Side-chain swaps in a minibinder against a SnoaL-like domain-containing protein from Elstera

The starting design was a 63-residue minibinder of three helices, set against a SnoaL-like domain-containing protein from Elstera. All structures and effects on binding described here were computed, and none was measured.

Target sequence: MTSVPPIDPFQRYLENLTAETVPHLAELVAGDVRFIDPFHDVSGIAATERVFAAIFVSLKNVRFTVIDKAWSGNAWYLRWRFEAERPQGGQILAFDGMSELYFDADNRVRLYRDHWDAATGFYEKLPVLGWVLRLLRRKIASAA

Starting design: QSQFKRNALAVVVAAKAQVEAAKADGDSDEEEIKELEEIVKKLVKAVDDGDPNKVLQLFFELI

This is the structural model for those sequences.
Amino acid sequence: MTSVPPIDPFQRYLENLTAETVPHLAELVAGDVRFIDPFHDVSGIAATERVFAAIFVSLKNVRFTVIDKAWSGNAWYLRWRFEAERPQGGQILAFDGMSELYFDADNRVRLYRDHWDAATGFYEKLPVLGWVLRLLRRKIASAA
Amino acid sequence: QSQFKRNALAVVVAAKAQVEAAKADGDSDEEEIKELEEIVKKLVKAVDDGDPNKVLQLFFELI
Repeated sequence: MTSVPPIDPFQRYLENLTAETVPHLAELVAGDVRFIDPFHDVSGIAATERVFAAIFVSLKNVRFTVIDKAWSGNAWYLRWRFEAERPQGGQILAFDGMSELYFDADNRVRLYRDHWDAATGFYEKLPVLGWVLRLLRRKIASAA
Repeated sequence: QSQFKRNALAVVVAAKAQVEAAKADGDSDEEEIKELEEIVKKLVKAVDDGDPNKVLQLFFELI
């Protein structure tokens, strides 16, 4: 018997996430959950739900697909692909990320850290400008 | 150092560069450039206000 917290409910929540199911997060996380991503460091269920709800303000057909998952002995790591349609043009926005999840004694997520890159992914989608910014990053790195 | 501030400022820099690229492109019209400039103004305000949900929403409008 291991003490590995069950991950399947969280995976199902993420893979079936819609604007209407955002509040079901309350069934999976501690009341004082801390959520961290590139723009956020918030605590509590209500604040975290507002972050998730914000995804659906700007995007359509949001879908997370869990590609791989691993228990480290201390945390669950879920690697996922995010896909959505932009509000204009119908172009697909897609990127990969990873959720780092720490559970409490009641098997609720207490620390929820999402890893994805807002700046590098954005720059690499700009054709000519991407080349210029890559050159600039090399100059900034060498000055350090 | 705050991860929000670092990442949000990087997005501002990229968005401003996108506006300048559109101005340099002879095929972009004035209304398209104006729309981008208004998004960048809102983004700068959202960063100054410390409003990460708004930064996220505006980020998705740009990419």

The binder presented its first and third helices to the target. Its F4, N7, V11, P52, V55, L56 and F59 gathered around target F39, an aromatic loop residue, while N7 hydrogen-bonded to the backbone of target P38 and N53 to target H40. Binder A14, F59 and the terminal I63 met another aromatic residue, target F122, and binder F60 lay against target L59 and L93. In each round, a script made swaps in the working design, meaning the best one found up to that point.

Round 1. According to the model, N7→L with F60→K likely diminished binding severely. No reliable placement was found for the variant. Binder N7, in helix 1, had hydrogen-bonded to the target's P38 backbone, which a leucine side chain cannot do. Binder F60, in helix 3, had rested on target L59 and L93, nonpolar neighbours that offer little to a charged lysine. Either change could have been responsible.

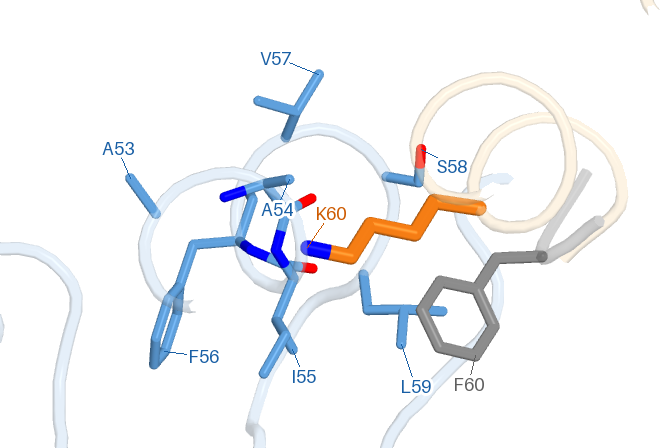
F60→K, laid onto the earlier design's pose beside target I55, S58 and L59, with the old side chain gray, the new one orange and target residues blue. Only one of the repeated predictions is pictured each time, with dashes for its possible hydrogen bonds; the text goes by what most predictions agree on, which may be fewer bonds.

Round 2. The variant with A17→G and L62→W showed much poorer predicted binding. The model could not settle on a pose. Binder A17, in helix 1, had touched target L129, and L62, in helix 3, had only grazed target F122. Glycine removes the contacting methyl group and tends to loosen helices, while tryptophan may have been too bulky for its site, but the two effects were not separated.

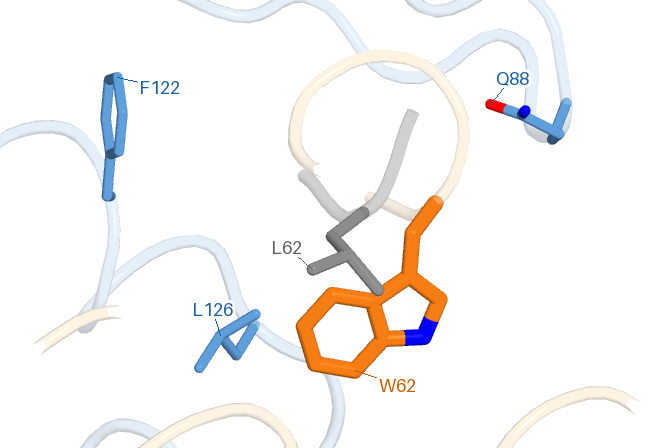
L62→W near target Q88, F122 and L126.

Round 3. The F59→M variant was modelled to bind about as tightly as the working design. The methionine, in helix 3, still met target F39 and F122 but gave up the phenylalanine's contact with target A118. Elsewhere, binder Q18 reached target V128 and binder I63 reached target K125. A ring thus seemed dispensable here, though with no gain F59 stayed.

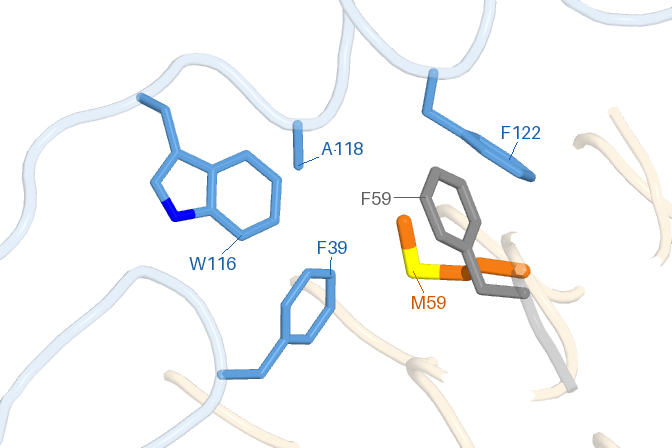
F59→M among target F39, W116, A118 and F122.

Round 4. For the V13→A variant, the interface was predicted to bind no differently. Neither valine nor alanine at this helix 1 position made a persistent contact with the target, so trimming the side chain presumably had little to disturb. The swap was not kept.

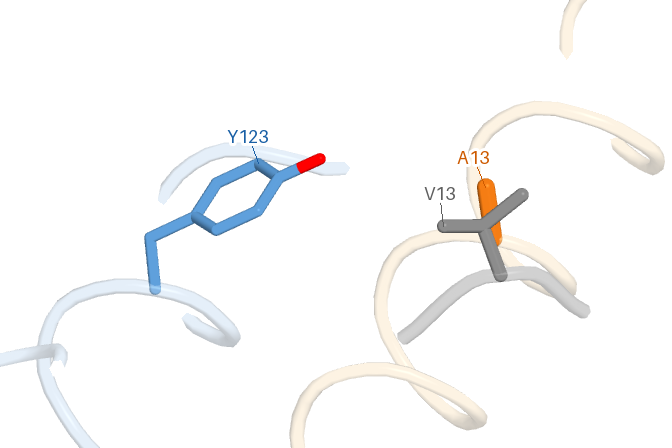
V13→A, shown with target Y123.

Round 5. Following A10→I and F60→E, the binder was expected to hold the target far less tightly. It no longer had a dependable pose. Binder A10, in helix 1, had barely reached target Y123, and the β-branched isoleucine is less suited to a helix. Glutamate put a charge where binder F60 had met target L59 and L93. With round 1, this suggested that the patch disfavors either charge, although each charged residue came with a second swap.

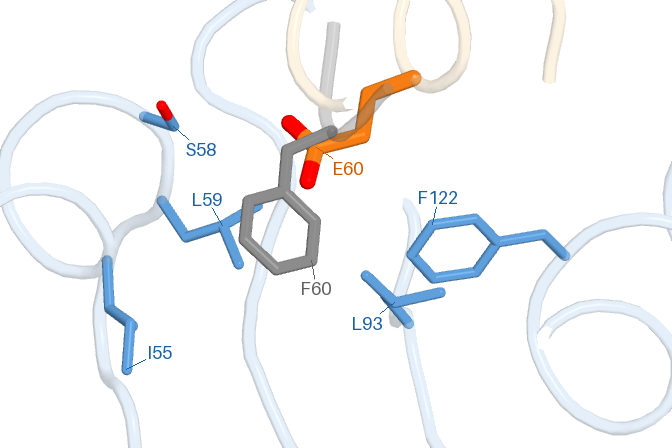
F60→E among target I55, S58, L59, L93 and F122.

Round 6. The model indicated that L56→W with Q57→S likely weakened binding greatly. The variant could not be placed with confidence. In helix 3, binder L56 had nestled against target F39, H40 and W116, and Q57 had lain on target A54 and V57, with a backbone hydrogen bond involving target S58. Tryptophan may have overfilled the leucine's site, though a contribution from the shorter serine could not be excluded.

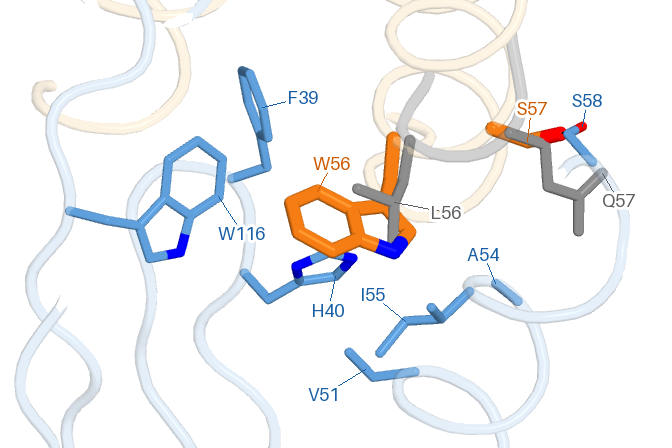
L56→W and Q57→S beside target F39, H40, A54, S58 and W116.

Round 7. The variant with F4→L and A10→E showed better predicted binding, and it became the working design. Where binder F4 had touched only target F39, leucine also reached target H40 and D41. Binder E10 formed a salt bridge with target R137, a pairing of opposite charges unavailable to alanine. Binder F60 additionally met target I55 and F82, while N7 lost its packing against target F39. Both helix 1 swaps offered plausible gains, and neither could be credited alone.

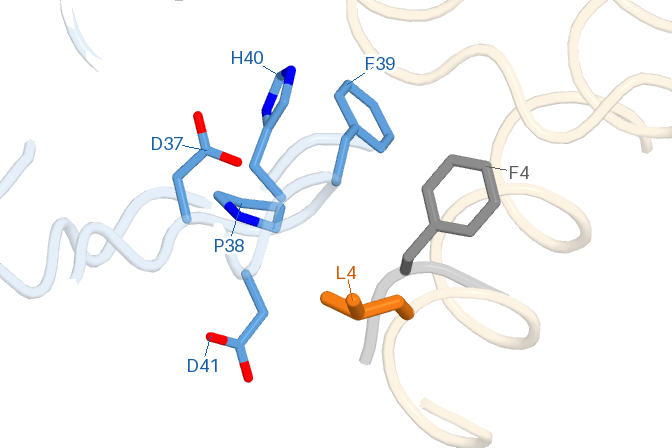
F4→L beside target residues D37 to D41.

Round 8. The complex with the E10→P variant was computed to be much less tight than that with the working design. Proline touched target Y123 instead of pairing with target R137, and the binder shifted. Its Q3 and N7 gained contacts along target D37 to F39, but L4 left target H40 and D41, and V11 left target F39. Proline lacks the backbone NH needed in mid-helix, so distortion of helix 1 may have mattered as much as the lost charge. E10 was retained.

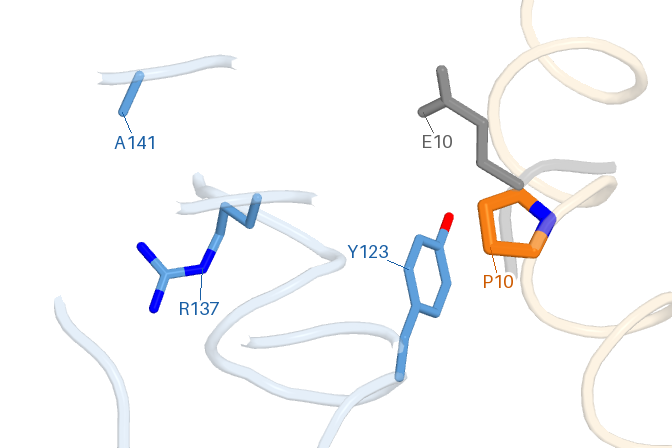
E10→P near target Y123, R137 and A141.

Round 9. For the A14→L variant, the interface was predicted to bind better. Alanine at this helix 1 position had reached only target F122, whereas leucine spanned target A119, F122 and Y123. Binder I63 also came against target G121. The longer nonpolar side chain probably filled vacant space along this target helix, and it was carried forward.

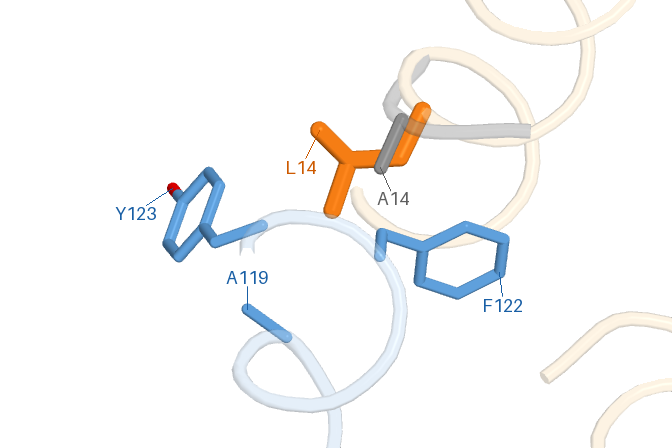
A14→L against target A119, F122 and Y123.

Round 10. With Q57→E and F59→S, the binder was expected to hold the target about as tightly as before. Binder E57 kept target V57 but lost target A54 and the bond involving target S58. Binder S59 only brushed target F39 and F122, where phenylalanine had packed against those and target W116 and A118. Binder N53 and F60 gained backbone hydrogen bonds with target H40 and R86, respectively, and F60 traded target F82 for W116. These adjustments may have compensated, but the contacts did not fully explain the tolerance. Neither swap was kept.

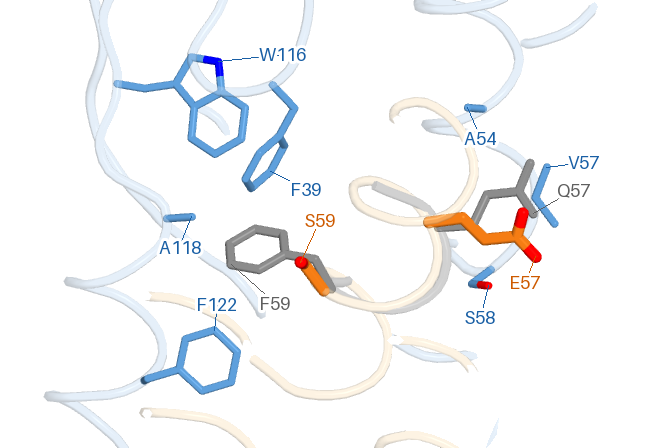
Q57→E and F59→S with target F39, A54, V57, W116, A118 and F122.

Round 11. By the model's account, Q18→N likely enhanced binding. Glutamine at this helix 1 position had merely skimmed target F122 and K125. Asparagine packed against target F122 and hydrogen-bonded to its backbone. Being one methylene shorter, it perhaps held its amide at a more suitable distance, with less flexibility to lose. N18 joined the working design.

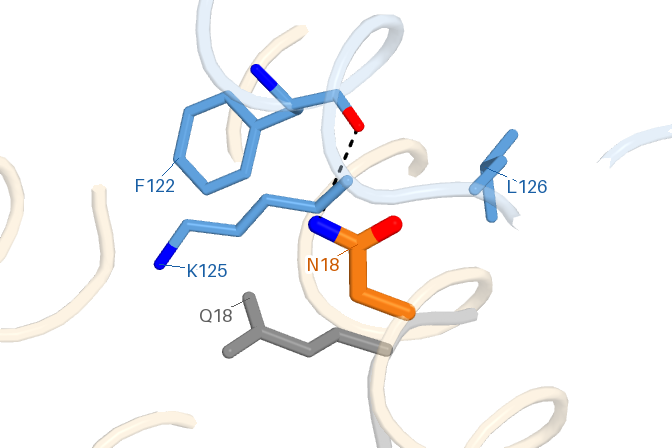
Q18→N beside target F122, K125 and L126.

Round 12. The variant with L4→P and I63→V showed better predicted binding, and both swaps were adopted. Binder P4 kept target F39 and H40 but released D41. Proline is generally easier to accommodate at the start of a helix, as here, than at a position such as 10. Binder V63 preserved the isoleucine's backbone hydrogen bonds with target R86 and K125 and its packing on target L93 and F122, and added target G121. Binder N7 and A8 settled onto target F39, while P52 left it and F60 lost a contact with target F95. The smaller side chains may have allowed closer seating, but their separate contributions were unknown.

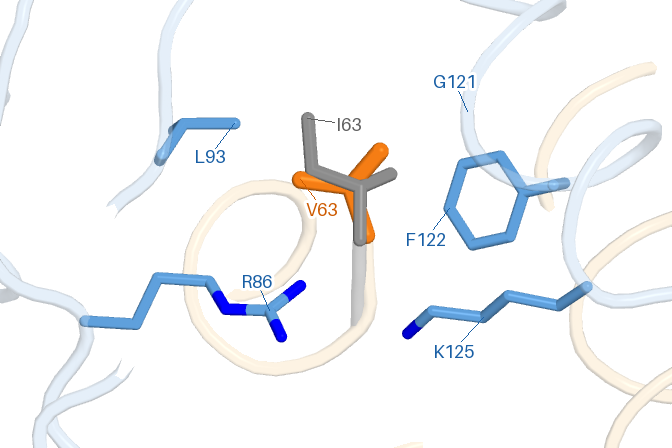
I63→V among target R86, L93, G121, F122 and K125.

Round 13. The L56→Y variant was modelled to bind less tightly than the working design. Tyrosine kept the leucine's partners, target F39, H40 and W116, added target V51 and I55, and hydrogen-bonded to target D37. Binder N7, however, lost its packing against target F39. The extra contacts brought no benefit, possibly because the ring crowded a site sized for leucine, which would also fit round 6. L56 stayed.

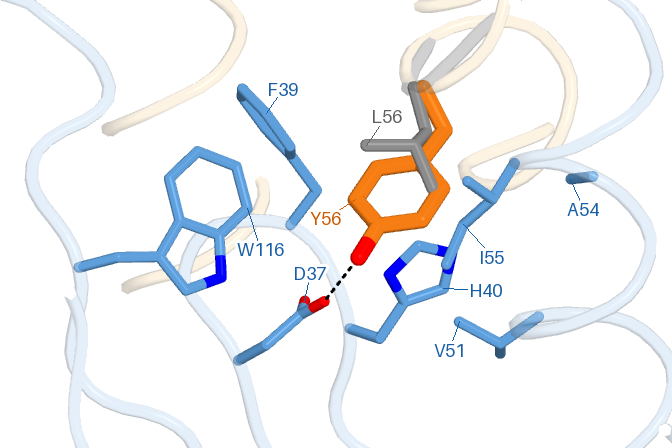
L56→Y among target D37, F39, H40, V51, I55 and W116.

Round 14. For the V11→W variant, the interface was predicted to bind far worse. Tryptophan touched target F39 and F122, as valine had, but contacts further along helix 1 gave way. Binder L14 lost target A119, A15 lost target F122, and N18 lost its hydrogen bond to the target's F122 backbone, while N53 picked up target A54. The large ring probably propped the helix away from the surface, and the swap was dropped.

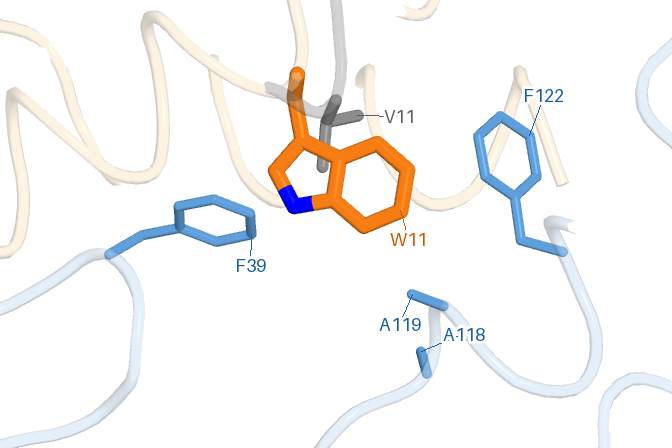
V11→W with target F39, A118, A119 and F122.

Round 15. Following I39→K, the binder's predicted grip on the target was essentially unchanged. Binder I39, in helix 2, had made no lasting target contact, and lysine only grazed target Q88. Binder N53 gained target A54 and E61 hydrogen-bonded to target S58, while A15 lost target F122. The position seemed too peripheral to matter much, and isoleucine was retained.

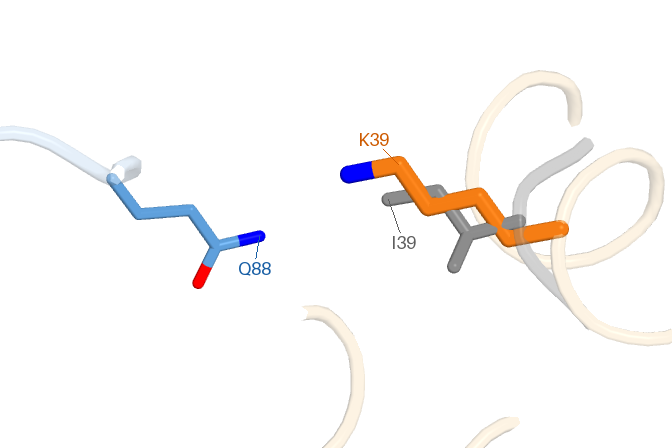
I39→K near target Q88.

Round 16. In the model, A17→F likely reduced binding sharply. Binder A17 had by then only a faint contact with target L126, and phenylalanine found no steady partner. The pose moved, taking binder V11 off target F122 and L14 off target A119 and F122, while binder P52, N53 and Q57 gained target F39, A54 and S58, respectively. The ring apparently could not be housed without displacing helix 1, and alanine stayed.

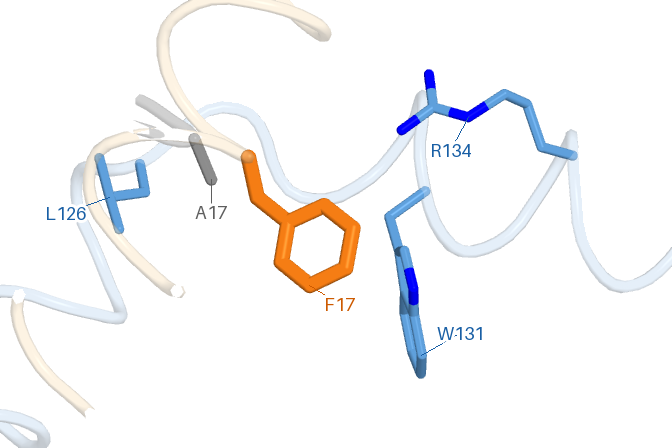
A17→F near target L126, W131 and R134.

Round 17. The variant with A8→R and L56→Q showed much poorer predicted binding. Binder R8, in helix 1, kept the alanine's contact with target F39 and added a hydrogen bond to its backbone. Binder Q56 still met target F39 and H40 but lost W116. Binder N18 and Q57 lost their hydrogen bonds with target F122 and S58, and V63 left target L93, although N53 and F60 gained target A54 and F95. A polar amide may have suited the leucine's largely aromatic surroundings poorly, but arginine could have shared the blame. Neither swap was kept.

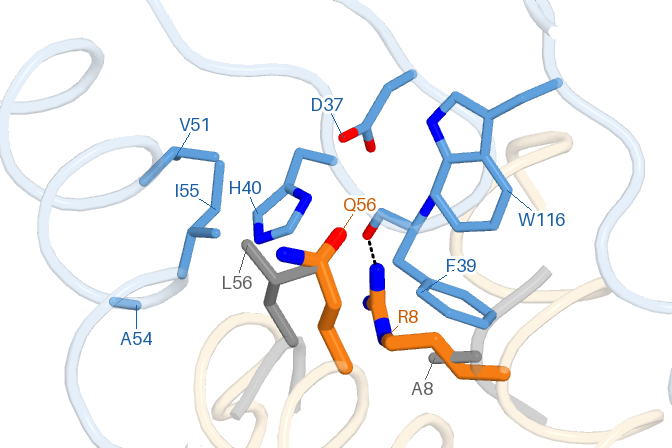
L56→Q and A8→R with target D37, F39, H40, I55 and W116.

The best design overall was that of round 12, which differed from the start by F4→P, A10→E, A14→L, Q18→N and I63→V. It was predicted to bind far better than the starting design, with a confidently modelled interface.

Final design: QSQPKRNALEVVVLAKANVEAAKADGDSDEEEIKELEEIVKKLVKAVDDGDPNKVLQLFFELV

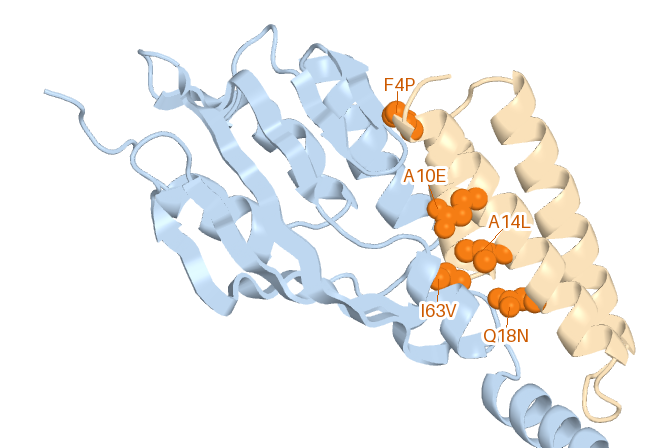
The whole final complex, with the target pale blue, the binder pale orange and the side chains that differ from the start as orange spheres.

The predictions favored a binder that enclosed target F39 and F122 with mostly nonpolar side chains of moderate size. On binder helix 1, this meant compact P4, A8 and V11 around target F39, and leucine at 14 across target A119, F122 and Y123. On and just beyond helix 3, it meant leucine at 56 against target F39, H40 and W116, with F60 and V63 covering the nonpolar patch around target L93. Binder position 59 was more permissive than its many contacts implied, and positions 13 and 39 appeared to matter little.

The favored polar residues had definite partners: binder N7 and N18 bonded to the target backbone at P38 and F122, and N53 to target H40. Binder E10 paired with target R137 when introduced, but that bridge was not among the final design's steady contacts. The predictions argued against large rings at binder positions 11, 17 and 56, and against proline in the middle of helix 1. Less firmly, since these swaps were made only in pairs, they also argued against a charge at 60, a polar amide at 56 and the loss of asparagine at 7.